User: The target is a pyridoxamine 5'-phosphate oxidase N-terminal domain-containing protein: MTSIERLLEVYPLSPAPNSLAKESVTILPTHARVIAASPFCVIATVGDGGLDQSPRGDAPGFVTVRDERTLVVPDRRGNNRLDTLRNVVADPRVGLVFLVPGVGEELRVRGTAVVSTDPAELARHEVRGVRPASVLVVTVERVYFQCARAIKRSRLWDNEARVDPGTVPSAGQMTREAGGFGSDDEAADYDRELDARQDATLY

The starting binder is a nanobody of 116 residues: QLQLVESGGGLVQAGGSLRLSCTASGSAYEMGWFRQGPGKEREFVAYINSYVDSTYYADSVKGRFTISRDNAKNTLYLQMNSLKSEDTAVYYCAAYDPENGGTYVWGKGTRVTVSS

A model of the two together, with the target as the first chain:
């Protein structure tokens, strides 16, 4: 598929009228309530090698609404790769998707971000006595909610659809296949230690 | 530039109460209180945001301090109860000013001394 004309031959129908009405250029009060209820989002950024995505998770409302056009995302302790921060410095374009467990609709945000180390910003986002090293200040350009069909089809919030963790490869197994470990024992050791290490370094 | 003027500081005995005020020259959605004790770094106390009707408190003051505002007067308040000697500090009003480069602006501070 190499042209928009060819694409529209496959998809000849126009968007439903209310689909366009779901979009806003500001964070409406209903959007702010969804963000306040959200413990989890994915932030998309642009890098030299293409798009990147980073999950962000914390207590509900960890992403704060400053005003009708501004969100603030704290940068919590991670693996020090800094991929998201480096991308934002080079190209400020960002996209966010907010999830609320139990809620089928997702909230999508498009805008630009800057990295801030303003002491007032950092202090505002302190958790367990630990300030984030930086925050992303997002200037919002578009906000809209996504229909619940993807969540419904996947049964993402349905407990009966949860897999047994043992049926999915572990972090150690994936690392071993990528060439990071030479044995099953090393992969198992990694897995055994990973949970405790992550719990000790959440902040 | 938005201007902030604090008042209401003074000397109070431990266990006592004091109310701080901060008058702003214009409106701002987010306003808050910070404090700096002797030989310490400036620390967060509380904020209020009128766009989302939210408040937030530092753990050290939660349950003892109450932040509020009168939007008609552009005035921020901090009601401080059950004061402790460690609450001794210069208290600063702060407001987020989107037109001032998207940063916080600060008042000059008001001194609170809690005696034992």
């Amino acid at each position: 598929m190499t042209s928009i004309e060819r694409l529209l031959e496959v998809y000849p129908l126009s968007p439903a009228p209310n689909s366009l009405a779901k979009e806003s250029v500001t964070i409406l009060p209903t959007h702010a309530r969804v963000i306040a209820a959200s413990p989890f989002c994915v932030i998309a950024t642009v890098g030299d090698g293409g798009l990147d995505q980073s999950p962000r998770g914390d207590a509900p409302g960890f992403v704060t609404v400053r005003d009708e056009r501004t969100l603030v995302v704290p940068d919590r302790r991670g693996n020090n790769r800094l991929d998201t921060l480096r991308n934002v410095v080079a190209d400020p374009r960002v996209g966010l998707v907010f999830l609320v467990p139990g809620v089928g609709e997702e909230l999508r945000v498009r805008g630009t971000a800057v990295v801030s180390t303003d002491p007032a910003e950092l202090a505002r986002h302190e958790v367990r006595g630990v300030r984030p090293a930086s925050v992303l200040v997002v200037t919002v350009e578009r906000v809209y909610f996504q229909c619940a069909r993807a969540i419904k089809r996947s049964r993402l919030w349905d407990n009966e659809a949860r897999v047994d963790p043992g049926t999915v490869p572990s972090a150690g197994q994936m690392t071993r296949e990528a060439g990071g470990f030479g044995s099953d024992d090393e992969a198992a050791d990694y897995d055994r230690e990973l949970d405790a290490r992550q719990d000790a370094t959440l902040y | 530039q938005l201007q902030l003027v604090e008042s209401g500081g003074g000397l109070v005995q431990a266990g006592g109460s004091l109310r701080l005020s901060c008058t702003a020259s214009g409106s701002a959605y987010e306003m808050g209180w910070f404090r700096q004790g002797p030989g310490k770094e400036r620390e967060f106390v509380a904020y209020i945001n009128s766009y989302v009707d939210s408040t937030y408190y530092a753990d050290s003051v939660k349950g003892r301090f109450t932040i509020s505002r009168d939007n008609a007067k552009n005035t921020l308040y901090l009601q401080m109860n059950s004061l402790k000697s460690e609450d001794t500090a210069v208290y600063y009003c702060a407001a987020y000013d989107p037109e001032n480069g998207g940063t916080y602006v600060w008042g000059k501070g008001t001194r609170v001394t809690v005696s034992s």

Where does it sit on the target?

Advisor: Every structure and binding effect discussed here is inferred by computation, not observed in an experiment. Residues are numbered sequentially along each chain, without an antibody numbering scheme.

The nanobody covers the target's V65, R66, D67 and E68, which run from a strand into a loop, and a helix carrying A120, E121, A123 and R124. Binder E30 forms salt bridges with both arginines, while binder N49 and Y51 hydrogen-bond to the target's backbone. The binder's F34, F44, Y47, Y104 and W106 lie against the helix.

Each mutant is compared with the parent, meaning the best design so far.

User: Does P98S do anything to binding at all?

Advisor: Not really, it's predicted to be neutral. Binder P98 has no consistent contact with the target, and serine there only grazes target D67. Binder F34 also picks up target A123, but neither contact seems to count for much. The parent stays the same.

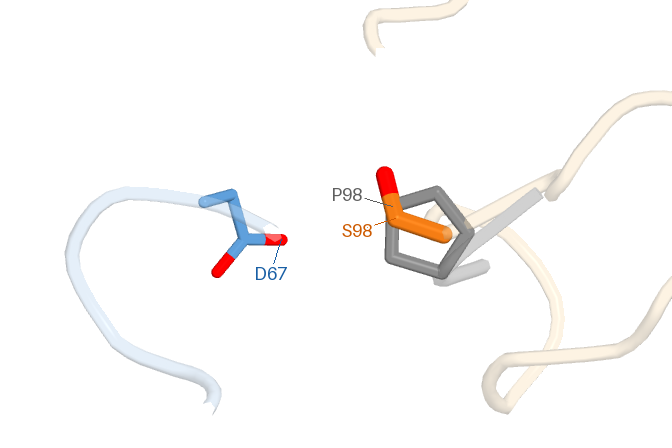
P98S beside target D67, with the old side chain in gray, the new one in orange and the target in blue. These views use one predicted model apiece and draw its polar contacts as dashes; the text goes by what most predictions agree on, which may be fewer bonds.

User: Does Y51R hurt the nanobody's binding?

Advisor: Yes, it hurts predicted binding badly. Binder Y51 hydrogen-bonds to the backbone of target I27 and rests against V65, D67 and E68. Arginine might seem suited to those acidic neighbours, but the mutant cannot be placed reliably on the target. A flexible, charged side chain probably cannot stand in for the ring and its hydroxyl.

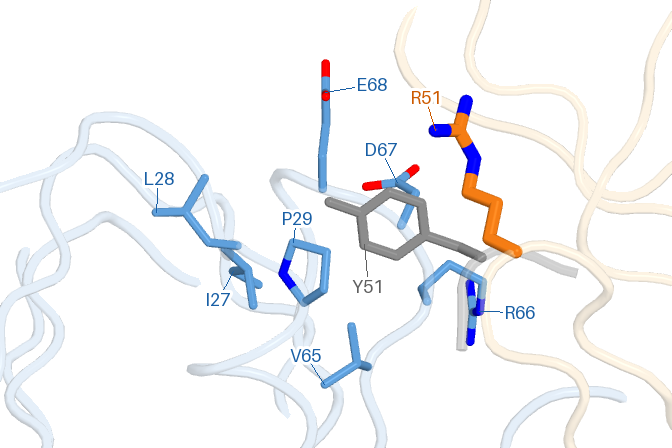
Y51R overlaid on the parent's pose, near target I27, V65, D67 and E68.

User: Say what E30Y+T103N does to the interaction with the target.

Advisor: It loosens the modelled interaction. Binder E30 pairs with target R66 and R124, whereas binder T103 only brushes target D118. The mutant has no dependable binding mode to inspect. Losing the negative charge is the likelier cause, though the two mutations are not separated.

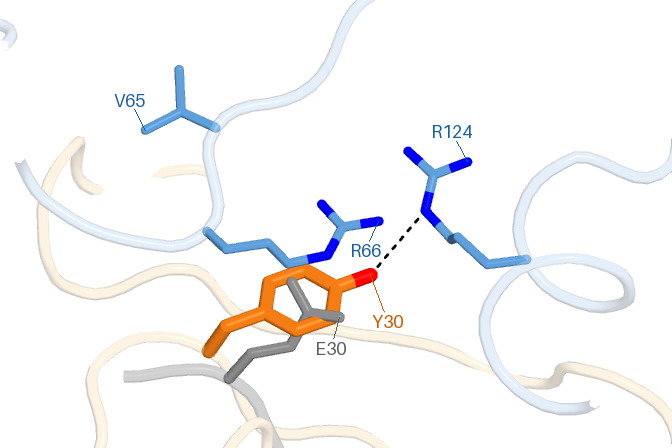
E30Y with target V65, R66 and R124.

User: Does N49V have any effect on binding?

Advisor: Yes, it is predicted to weaken it. Binder N49 hydrogen-bonds to the backbone of target V65 and R66. Valine is similar in size but has no polar group on its side chain, which may explain why the mutant's position on the target becomes uncertain.

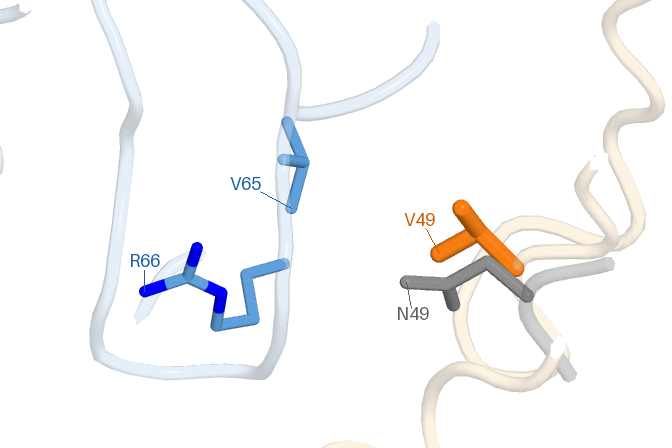
N49V next to target V65 and R66.

User: Does E30R+Y96G hurt binding?

Advisor: Yes, predicted binding suffers greatly, and no clear pose emerges. In the parent, binder E30 and Y96 both lean on target R66. The mutations put a positive charge where an acid meets target R66 and R124, and strip away an aromatic ring. Repulsion and lost packing are both plausible causes.

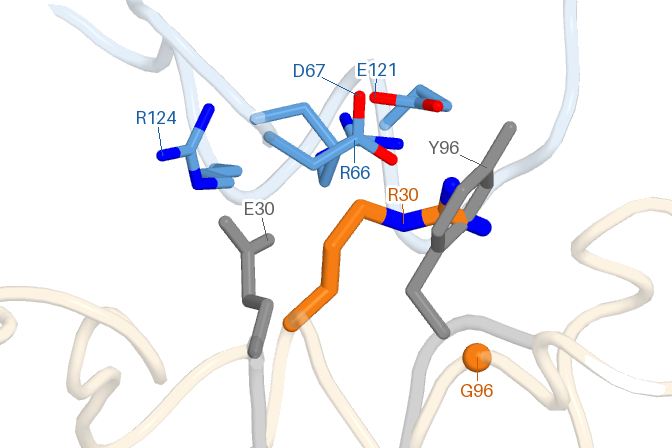
E30R+Y96G overlaid on the parent's pose, with target R66, D67, E121 and R124.

User: What does Y47F+Y51P do to the interaction?

Advisor: It loosens the computed interaction sharply, leaving the binding geometry unresolved. Y47F removes the hydroxyl that bonds to target R124. Y51P removes the ring lying along target V65, D67 and E68, gives up the bond to I27, and may distort the binder's loop. The loss cannot be divided between them.

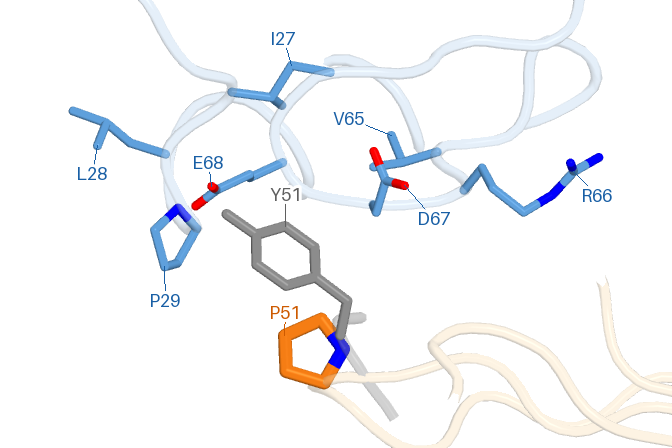
Y51P overlaid on the parent's pose, beside target I27, V65, D67 and E68.

User: Does Y51R+V52F change binding at all?

Advisor: Yes, it is expected to weaken it greatly. Besides replacing binder Y51, it enlarges binder V52, which touches target V65, and no trustworthy pose results. Y51R is very damaging alone, so this shows only that phenylalanine next door does not rescue it. The starting design remains the parent.

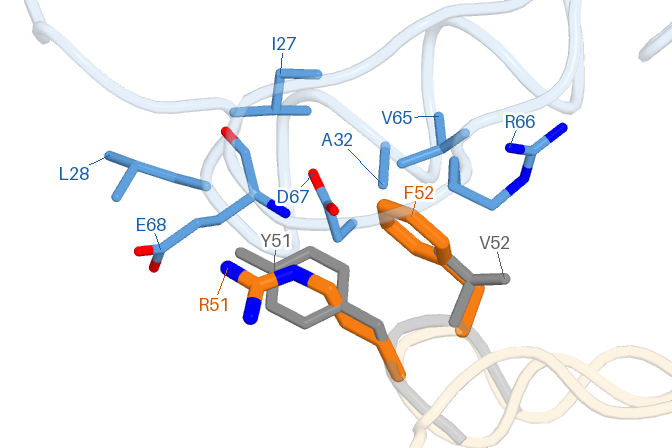
Y51R+V52F overlaid on the parent's pose, near target I27, A32, V65 and E68.

User: Does A28S+Y96F hurt binding?

Advisor: No, it is predicted to help, and this mutant becomes the parent. Binder position 28 makes no lasting contact as either residue. Binder F96 keeps the contact with target R66 and adds T70, while the backbone of binder Y104 gains a hydrogen bond to target D118. A ring without its hydroxyl may settle better here, although an indirect effect of A28S cannot be excluded.

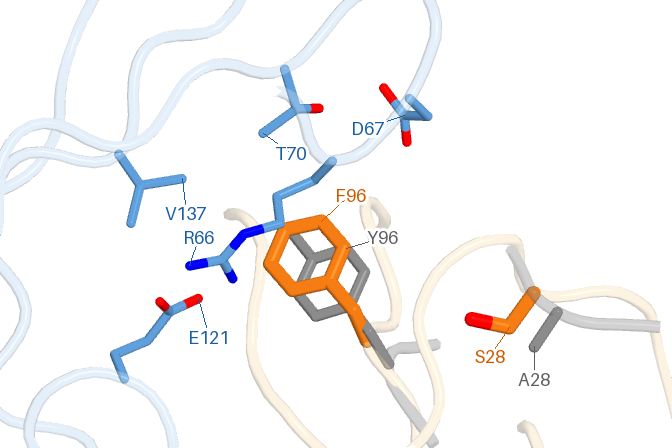
A28S+Y96F with target R66, D67, T70, E121 and V137.

User: Say what E30D does to the interaction.

Advisor: It tightens the modelled interaction considerably and is carried forward. In the current parent, binder E30 touches target R66 but forms a salt bridge only with R124. Aspartate bridges both. Binder F44 gains contact with target A123 and R124, and binder Y104 trades its backbone bond to target D118 for a hydrogen bond to E121.

Aspartate carries the same charge on a side chain one carbon shorter. That reach probably fits the arginine pair better and lets the surrounding rings settle against the helix.

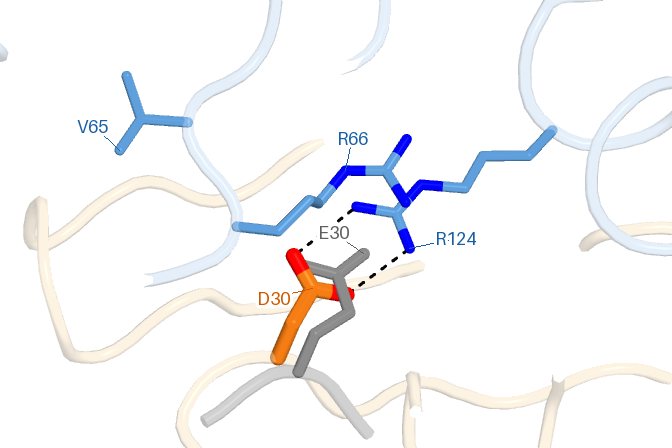
E30D beside target V65, R66 and R124.

User: Does S28A+P98S do anything to binding?

Advisor: Yes, it strengthens predicted binding, giving a new parent. Binder position 28 returns to alanine, still without a stable contact. Binder S98 keeps the contact that proline now has with target T70 and adds a hydrogen bond to D67.

That bond is the likely source of the gain, though the mutations come together. P98S alone is neutral in the starting design, so its value may depend on having D30 and F96 in the binder.

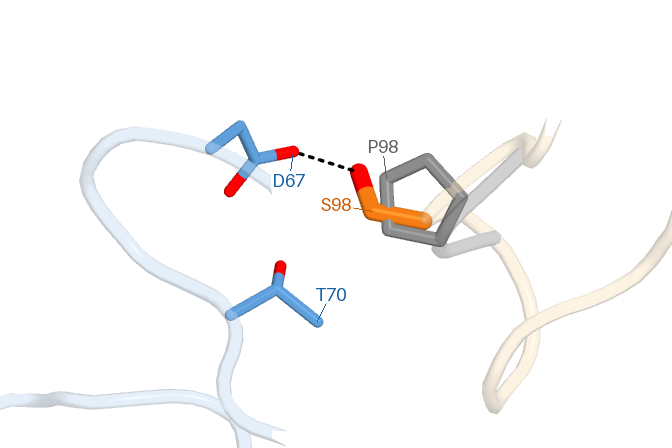
P98S with target D67 and T70.

User: Does Y104F hurt binding?

Advisor: Yes, it hurts computed binding severely. The ring still lies against target A120 and E121 and touches R124, but the hydrogen bonds to E121 and R124 disappear. Elsewhere, binder S98 loses target T70 and binder F34 gains target R124. Since the mutation removes only a hydroxyl, that group's polar bonds appear to matter a great deal.

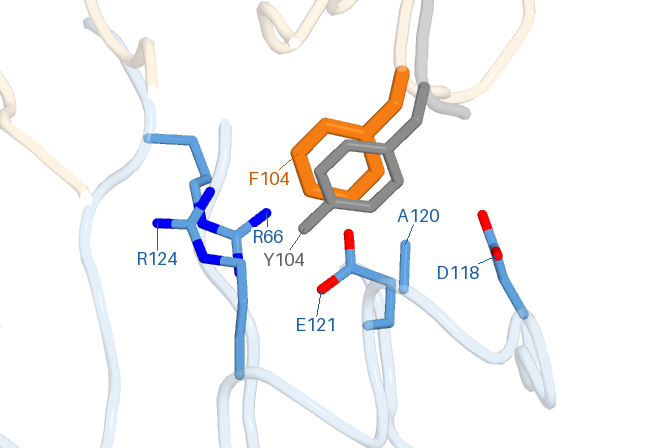
Y104F among target R66, D118, A120, E121 and R124.

User: What does F96W+S98Y do to the interaction with the target?

Advisor: It is predicted to loosen it greatly. Binder W96 keeps target R66 and reaches E121 and V137, but leaves T70. Binder Y98 touches target D67 without serine's hydrogen bond and also leaves T70. Binder V52 gains target A32, while binder Y104 loses its bond to target E121. The larger rings seem to make new contacts at the expense of more useful polar ones.

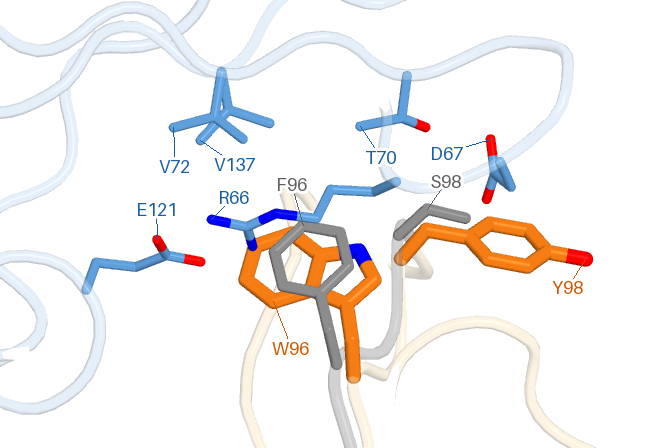
F96W+S98Y with target R66, D67, T70, E121 and V137.

User: Does Y51I make any difference to binding?

Advisor: Yes, predicted binding is much weaker. Isoleucine still meets target V65 and D67 but loses E68 and the bond to I27's backbone. The disturbance spreads: binder N49 loses its bond to target R66, binder V52 shifts from target V65 to A32, and binder S98 leaves target T70. A new bond from binder Y104 to target R66 does not compensate. Tyrosine at 51 probably holds its whole loop in register.

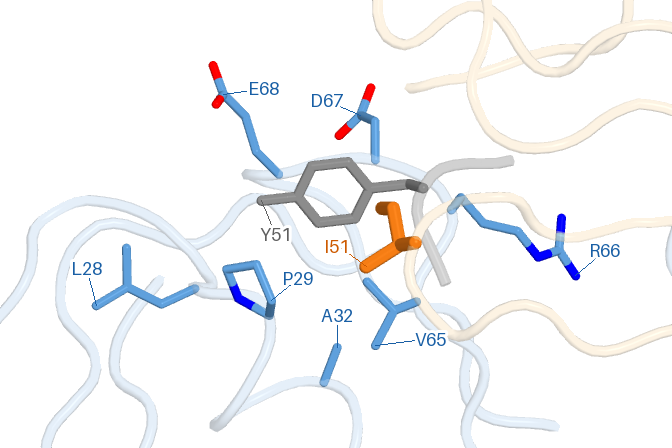
Y51I near target A32, V65, R66, D67 and E68.

User: Does S98Y on its own hurt binding?

Advisor: Yes, it is expected to hurt. Tyrosine stays against target T70 but gives up the hydrogen bond to D67, which supports a role for that bond. The penalty is smaller than with F96W+S98Y, suggesting that tryptophan adds a cost in that pair.

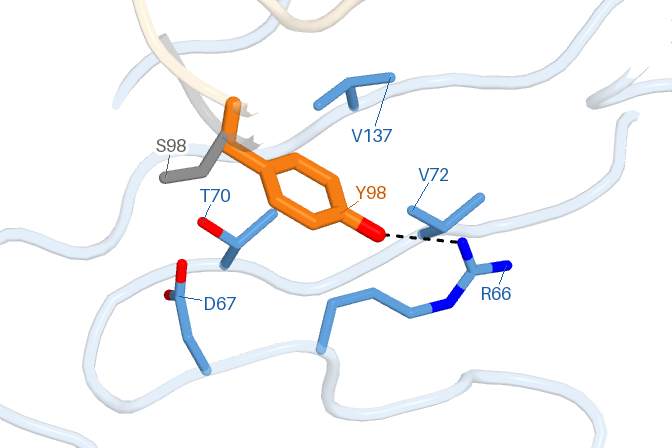
S98Y beside target R66, D67 and T70.

User: Say what D30W does to the interaction.

Advisor: It loosens the modelled interaction drastically, and the mutant finds no convincing position on the target. Binder D30 forms salt bridges with target R66 and R124. Tryptophan is uncharged and much bulkier, so it presumably both removes the attraction and crowds the site. The parent is kept.

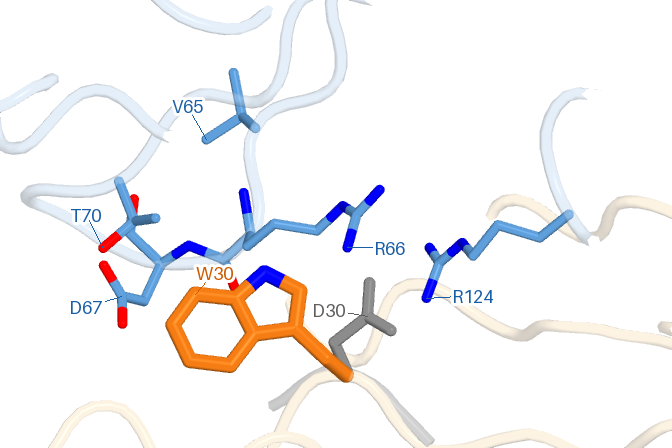
D30W overlaid on the parent's pose, with target V65, R66 and R124.

User: Which design comes out best overall?

Advisor: The one carrying E30D+Y96F+P98S, which is predicted to bind far better than the start and has a confidently modelled interface.

Its sequence is: QLQLVESGGGLVQAGGSLRLSCTASGSAYDMGWFRQGPGKEREFVAYINSYVDSTYYADSVKGRFTISRDNAKNTLYLQMNSLKSEDTAVYYCAAFDSENGGTYVWGKGTRVTVSS

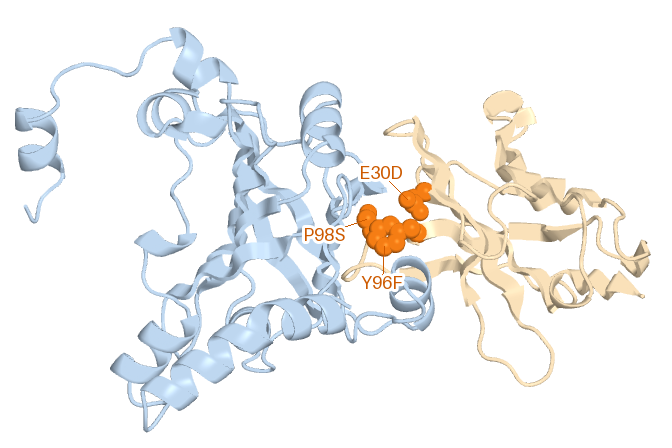
The whole final complex, with the target in pale blue, the binder in pale orange and the side chains that differ from the start as orange spheres.

User: So what does this target want from a binder?

Advisor: The predictions favor a short acid at binder position 30, facing target R66 and R124, with aspartate well ahead of glutamate. They favor tyrosine at 51 and 104, where a ring and a hydrogen bond work together: the first reaches the backbone of target I27, and the second reaches target E121 and R124.

Asparagine suits position 49, against the backbone of target V65 and R66. Phenylalanine at 96 and serine at 98 suit the patch formed by target R66, D67 and T70, though their gains come from paired mutations. Binder F34, F44, Y47 and W106 cover the target's helix, but none is tested alone.

The predictions argue against a bulky or positive residue at 30, valine at 49, arginine or isoleucine at 51, larger rings at 96 and 98, and removing the hydroxyl at 104. Where a polar side chain already bonds to this target, they favor keeping that bond over adding hydrophobic bulk.